User: How does this nanobody sit on its target, a fimbrial protein from Gammaproteobacteria?
Target: MEAWITGKRVSLWWVCLLAGTLLAPPPVQALNSTTVTVRVMVLGPPCTINNNQIIEVDFGEVITTRLDGSHYWQPINYNLNCAGANSNALRLQIRGEETTFFKGGLQTDRSDLGIIIVSDGKLMPVNNWLNFTYPTEPRIHAVPIKKTSAVLSGGSFSAGATMVVDYQ
Starting nanobody: QVQLVESGGGLVQPGRSLRLSCAASGYTGNPFYMAWYRQAPGKQRELVASILINGYTSYADSVKGRFTISRDNGKNTVYLQMNSLKPEDTAVYYCNVPYQDYWGQGTQVTVSS

Co-folded model of the target and the binder:
């Protein structure tokens, strides 16, 4: 159960994308909107996650006064191929820096803005394992949330995380 | 097989109060998000109030200070306390949980002299 490892081909992508290669023009501040992008790197020795491609979740333009957990839900779409795994009893984790204002939230590059991960309608705290049985994959959504009293300026926001799949 | 059952609506005079309840059955664990929406005749459904599993709340501007949302995680039940009701609050009120696009029958609230 333990032990696997290997990866001769692991992790091509664990490094590059926080470089902020983005060139999107900033949104116009007079509209009280901004762009939010989350990039998720993958690491899953028993499985291939998303064909080893980075998972991008683009919220597009969001209205900063509506970042209250009820708007802008986006699926985290991924493909999971575990055909070579020794067991279908697996677990999944989103690793990342935790927010200070919402326990279990993913920190963005803005201190007052976080991304909450939800699995099948329930909070999925970052850095915590979620058990599942392949081939039934967890349905995962991301939703941006700001600190309750915060006033966010416009501009692009981003966050990085790593999706990890492992044996239970 | 999640089912949402709203209750507590009725006919009341302006300035009075009502308390709505919504019980979620068939749900294992506690939903991250629970909310109340309303739909007046001929209008689109609008979000009234929401509450997250950690207790954070959000309200539509039209109800701030008058309505209070709360939840009981032991019963998977959300409540809407509606004070100082106005005729423009007249609508069918629905509850919602986040990954189900399911709308039950709702509960009618009518505020009229």

Expert: All structures and binding outcomes here are computed, not measured. Numbering is sequential along each chain, with no antibody scheme. In the binder's CDR1, F32 nestles among target W73, F102, I116, V118 and their neighbours, with a backbone hydrogen bond to target G121. CDR2 reaches target D68, F102 and I145, while CDR3 lies against target W73, D120 and G121. This design is our initial reference.

User: Would Y27F, F32Y and Y56Q likely compromise the binder's hold?

Expert: Unlikely; the predicted hold tightens, and this variant becomes the reference. In CDR1, F27 gives up a hydrogen bond to target G121, while Y32 keeps much of its hydrophobic seat and bonds to the target's G69 backbone. In CDR2, Q56 leaves target F101, F102 and I145 for the D68 backbone. No edit can be credited separately.

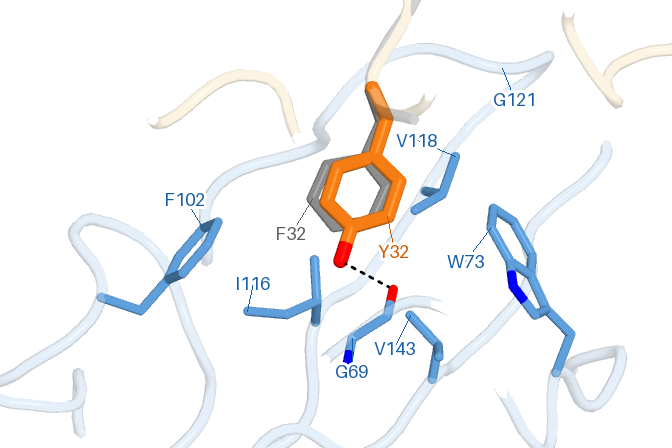
F32Y near target G69, W73 and V118, with the old side chain gray, the new one orange and target residues blue. In every panel, a dashed line is a polar contact in that particular model; some don't hold up in repeat predictions, and the text doesn't count them.

User: Give a verdict on T28V, S50A and N54R: tighter, looser, or the same?

Expert: Far looser, by prediction. In the reference, T28 hydrogen-bonds to target K122, while CDR2's S50 grazes target S70 and N54 rests on target F102. The variant finds no reliable placement, so its contacts cannot be read. Losing hydroxyls or adding a long cation could each be responsible.

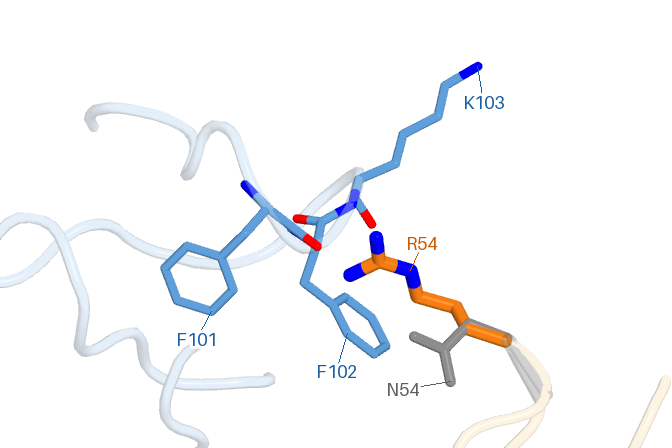
N54R near target F101, F102 and K103, with the variant laid onto the earlier pose.

User: Is Y32F alone better, worse, or the same as the reference?

Expert: Worse, as modelled. The ring picks up target F102 and L123 but loses V143 and the hydrogen bond to the G69 backbone. New contacts elsewhere do not compensate, suggesting that the hydroxyl is useful in this background. Y32 stays.

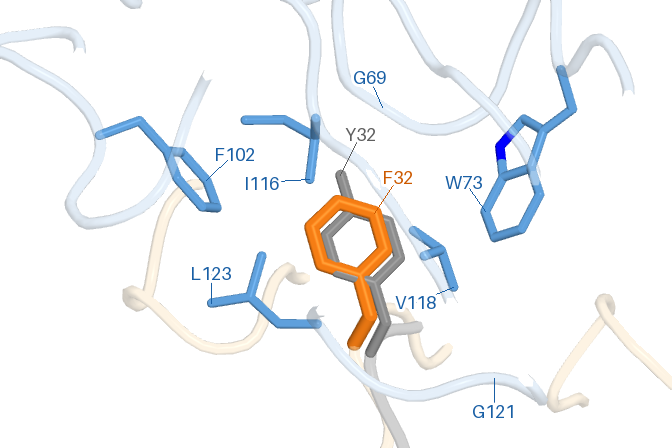
Y32F among target G69, W73, F102 and V118.

User: Would T28H with P31F weaken the hold?

Expert: Probably not; binding is predicted to improve, and both CDR1 edits carry forward. H28 keeps the backbone hydrogen bond to target K122, though threonine's additional bond disappears. F31 lies against target G121, which proline only brushed. Glycine leaves room for a ring, which may help, but the edits are not tested apart.

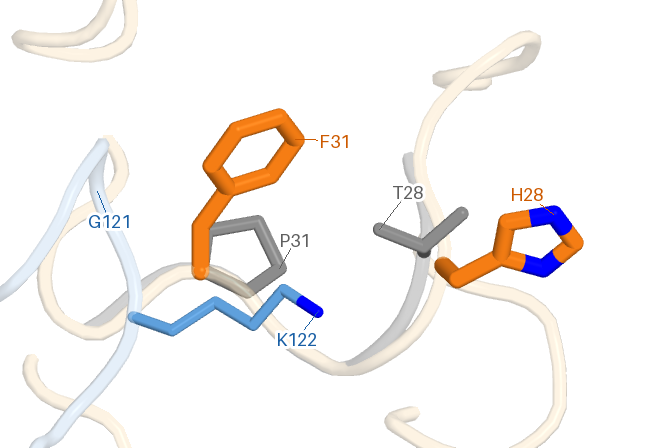
T28H and P31F beside target G121 and K122.

User: What is the verdict on Y32W, Y33K and L52Y?

Expert: Much looser in the prediction, with no credible docking. Y32 had filled the hydrophobic patch, Y33 had leaned on target S70 and W73, and L52 had touched target G69. Two larger side chains and a new charge may overwhelm this snug region.

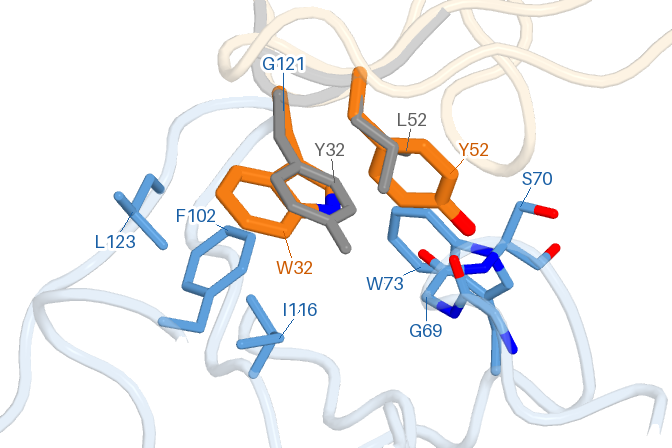
Y32W and L52Y near target G69, W73 and F102, with the variant laid onto the earlier pose.

User: How does the variant with Y32I, Y33E and Y99F compare?

Expert: It is predicted to bind worse, and in a different pose. I32 touches target F102, I116 and I145, without tyrosine's bonds to G69 and G121. E33 leaves target S70 and W73 for K122 and L123. In CDR3, F99 shifts from target D120 to the region around K103. The rings at 32 and 33 may help fix the binder's orientation.

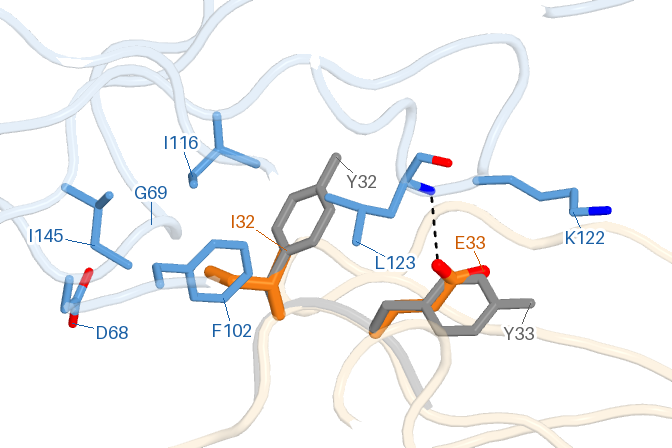
Y32I and Y33E near target F102, K122 and L123, with the old binder laid onto the new pose.

User: Would F27Y, Y32F and Y99K compromise binding?

Expert: Yes, severely, according to the prediction. Y27 adds a hydrogen bond to the target's D120 backbone, F32 loses the one to G69, and K99 trades target D120 for W73. These modest shifts do not explain so large a drop.

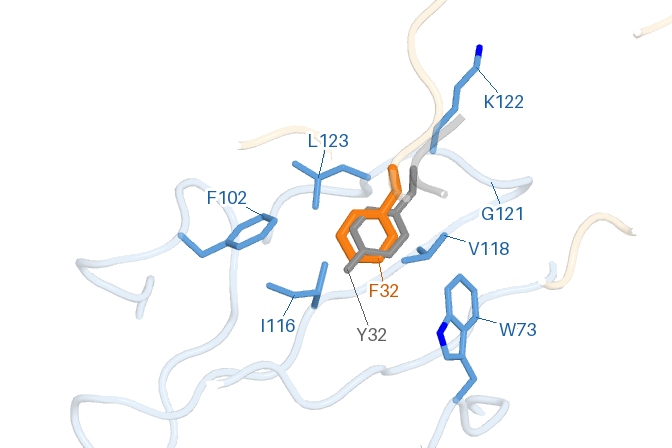
Y32F among target W73, F102, I116 and V118.

User: Tighter, looser, or the same with P98R?

Expert: Tighter, as computed, making this variant the reference. This CDR3 position keeps its contact with target W73 and gains a hydrogen bond to the S70 backbone. Arginine plausibly suits the spot because its long chain can lie along an aromatic ring while its tip donates to a backbone carbonyl.

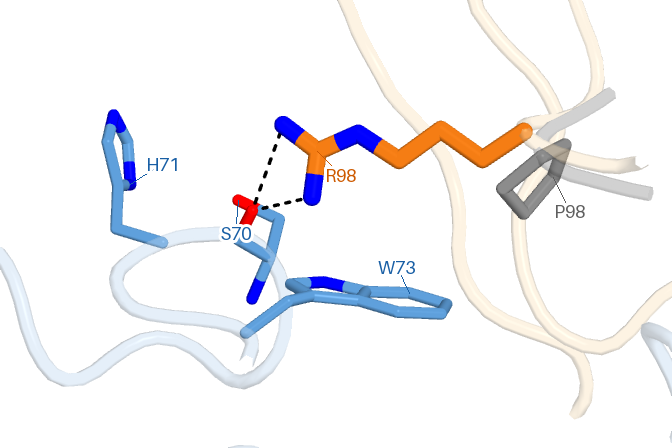
P98R beside target S70, H71 and W73.

User: Is the variant with Y33L, S50A and Y99R better, worse, or the same?

Expert: Far worse by prediction, and it has no dependable pose. In the reference, Y33 meets target S70 and W73, S50 skims S70, and Y99 rests on D120. Each variant replacing Y33 or S50 has fared poorly, though always with other edits present.

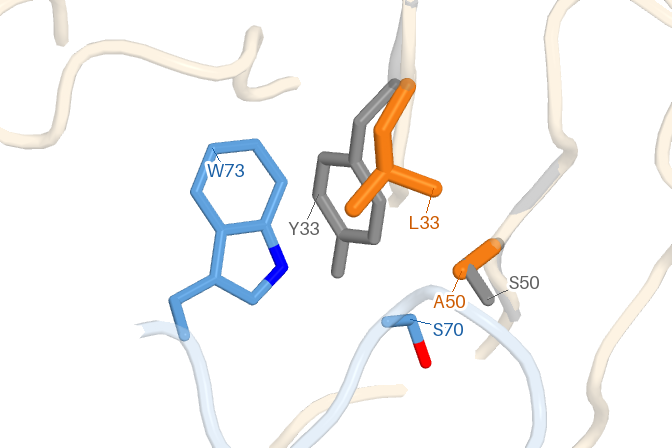
Y33L and S50A near target S70 and W73, with the variant laid onto the earlier pose.

User: Would Y32F, Y99D and Q100P loosen the hold?

Expert: Unlikely; the modelled hold strengthens, and all three enter the reference. Where Y99 simply rested on target D120, D99 hydrogen-bonds to target H141 and the D120 and G121 backbone. A short carboxylate is well suited to accepting such bonds. F32 loses its link to target G69, but binder Y33 and S50 now bond to target S70. P100 makes no lasting contact, and Q100 had hardly any. D99 looks the likeliest contributor, especially as Y32F alone was unfavorable, but it is not isolated.

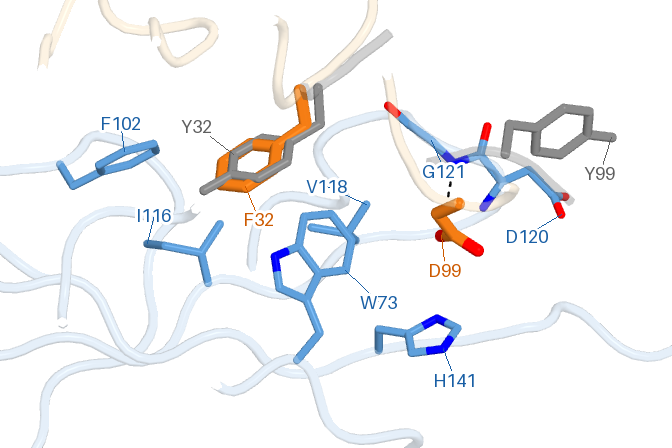
Y32F and Y99D among target W73, D120, G121 and H141.

User: And the verdict on N54E?

Expert: About the same predicted binding, so N54 stays. Asparagine rests against target F102, whereas glutamate only grazes it, and other contacts are both gained and lost. This suggests that close packing at 54 is not essential.

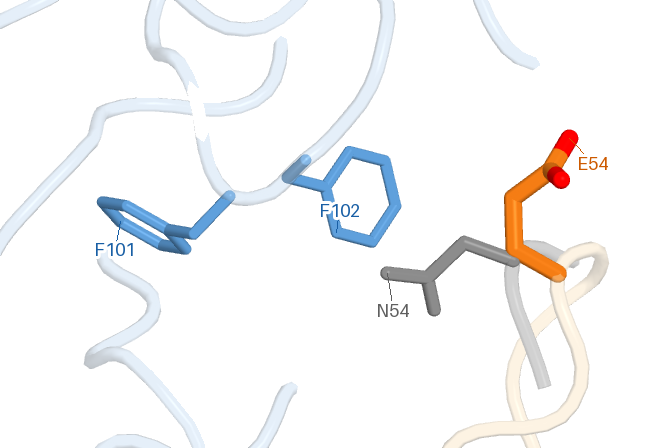
N54E beside target F101 and F102.

User: How do H28T, R98A and D99K together compare with the reference?

Expert: Worse, in the model. T28 preserves the backbone bond to target K122, but A98 loses the bond to S70 and scarcely reaches W73. K99 touches target W73 and H141 yet keeps only the backbone-to-backbone bond with G121. Lysine's tip cannot accept hydrogen bonds as aspartate does, which may add to the loss.

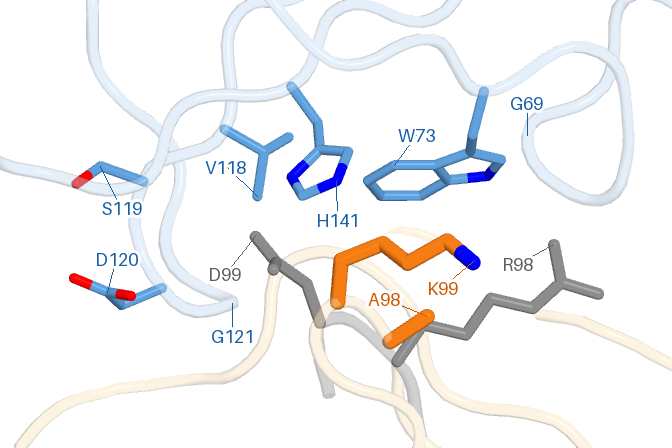
D99K and R98A near target W73, D120, G121 and H141.

User: Would H28T, R98V and D99K compromise the hold?

Expert: Yes, a weaker hold is predicted. T28 and K99 behave as in the previous variant. V98 does reach target W73 but offers no bond to S70, so hydrophobic contact there seems insufficient to offset the lost polar links.

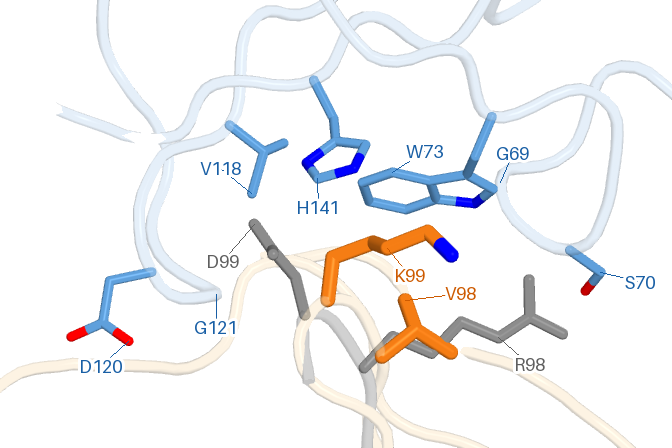
D99K and R98V near target S70, W73, G121 and H141.

User: Give a verdict on L52W with S58F.

Expert: Far looser, as predicted. In CDR2, W52 retains leucine's contacts with target F102 and I145 and adds G69 and a bond to the D68 backbone. F58 still touches target D68 but loses serine's hydrogen bond, and binder Q56 loses its bond to target K146. Crowding an acidic side chain with rings may be costly, though the contacts alone do not account for the size of the drop.

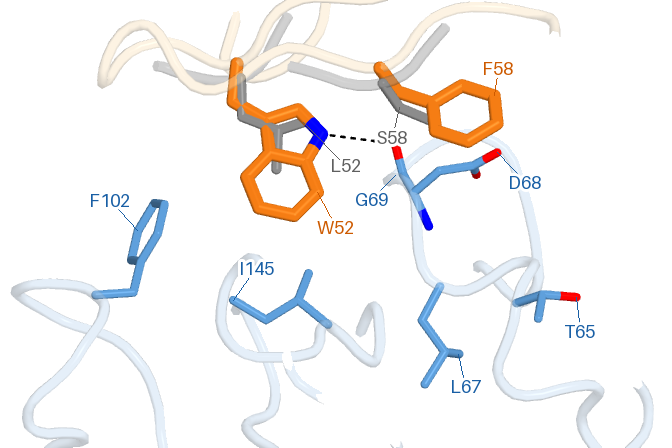
L52W and S58F near target D68, G69, F102 and I145.

User: Is R98S better, worse, or the same?

Expert: Worse, by prediction. Serine still touches target W73 but loses the bond to S70, presumably for lack of reach. Neighbouring binder D99 also loses hydrogen bonds to the target's D120 and G121 backbone, so arginine may both grip the target and position CDR3.

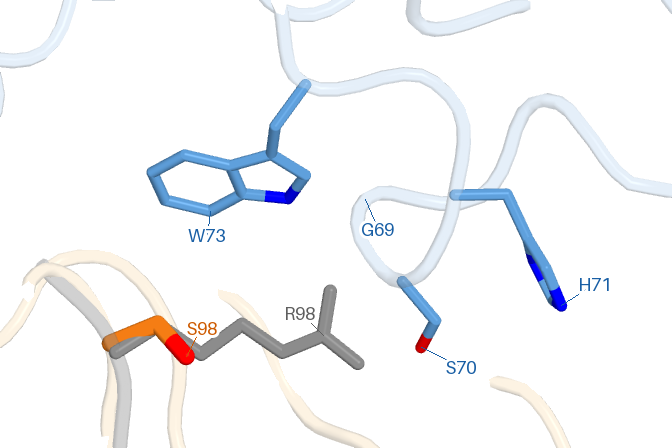
R98S beside target G69, S70, H71 and W73.

User: Which design comes out best, and what does this target want?

Expert: The best is the reference formed by Y32F, Y99D and Q100P. It is predicted to bind far better than the start, with a confidently modelled interface. Its net edits are Y27F, T28H, P31F, Y56Q, P98R, Y99D and Q100P.
Final nanobody: QVQLVESGGGLVQPGRSLRLSCAASGFHGNFFYMAWYRQAPGKQRELVASILINGQTSYADSVKGRFTISRDNGKNTVYLQMNSLKPEDTAVYYCNVRDPDYWGQGTQVTVSS

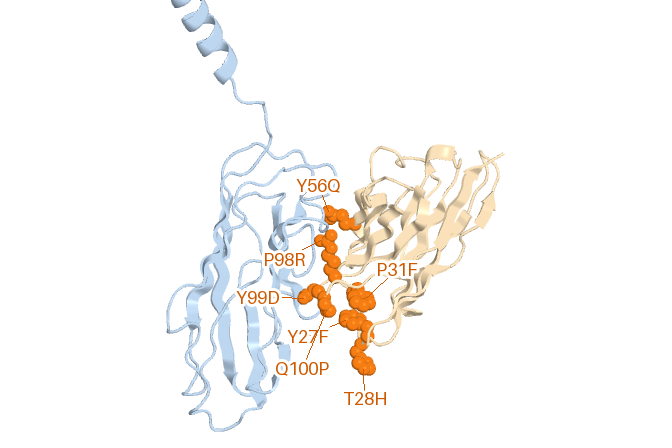
The whole final complex, with the target pale blue, the binder pale orange and side chains differing from the start as orange spheres.

The predictions favor a hydrophobic centre bordered by hydrogen bonds. Binder position 32 suits phenylalanine or tyrosine, depending on background, against target W73, I116 and V118. Y33 and R98 both meet target W73 and bond to S70, with arginine's reach and hydrogen-bonding tip preferred over proline or serine. Position 99 appears to suit a short acidic side chain facing target H141 and the D120–G121 backbone. Around these, the favored design keeps a backbone bond from 28 to target K122, leucine at 52 against F102 and I145, and serines at 50 and 58 for S70 and D68.

The predictions argue against shortening R98. They also disfavor variants with lysine or arginine at 99, bulky rings at 52 and 58, tryptophan or isoleucine at 32, or replacements for Y33 and S50, though those warnings all rest on combined edits.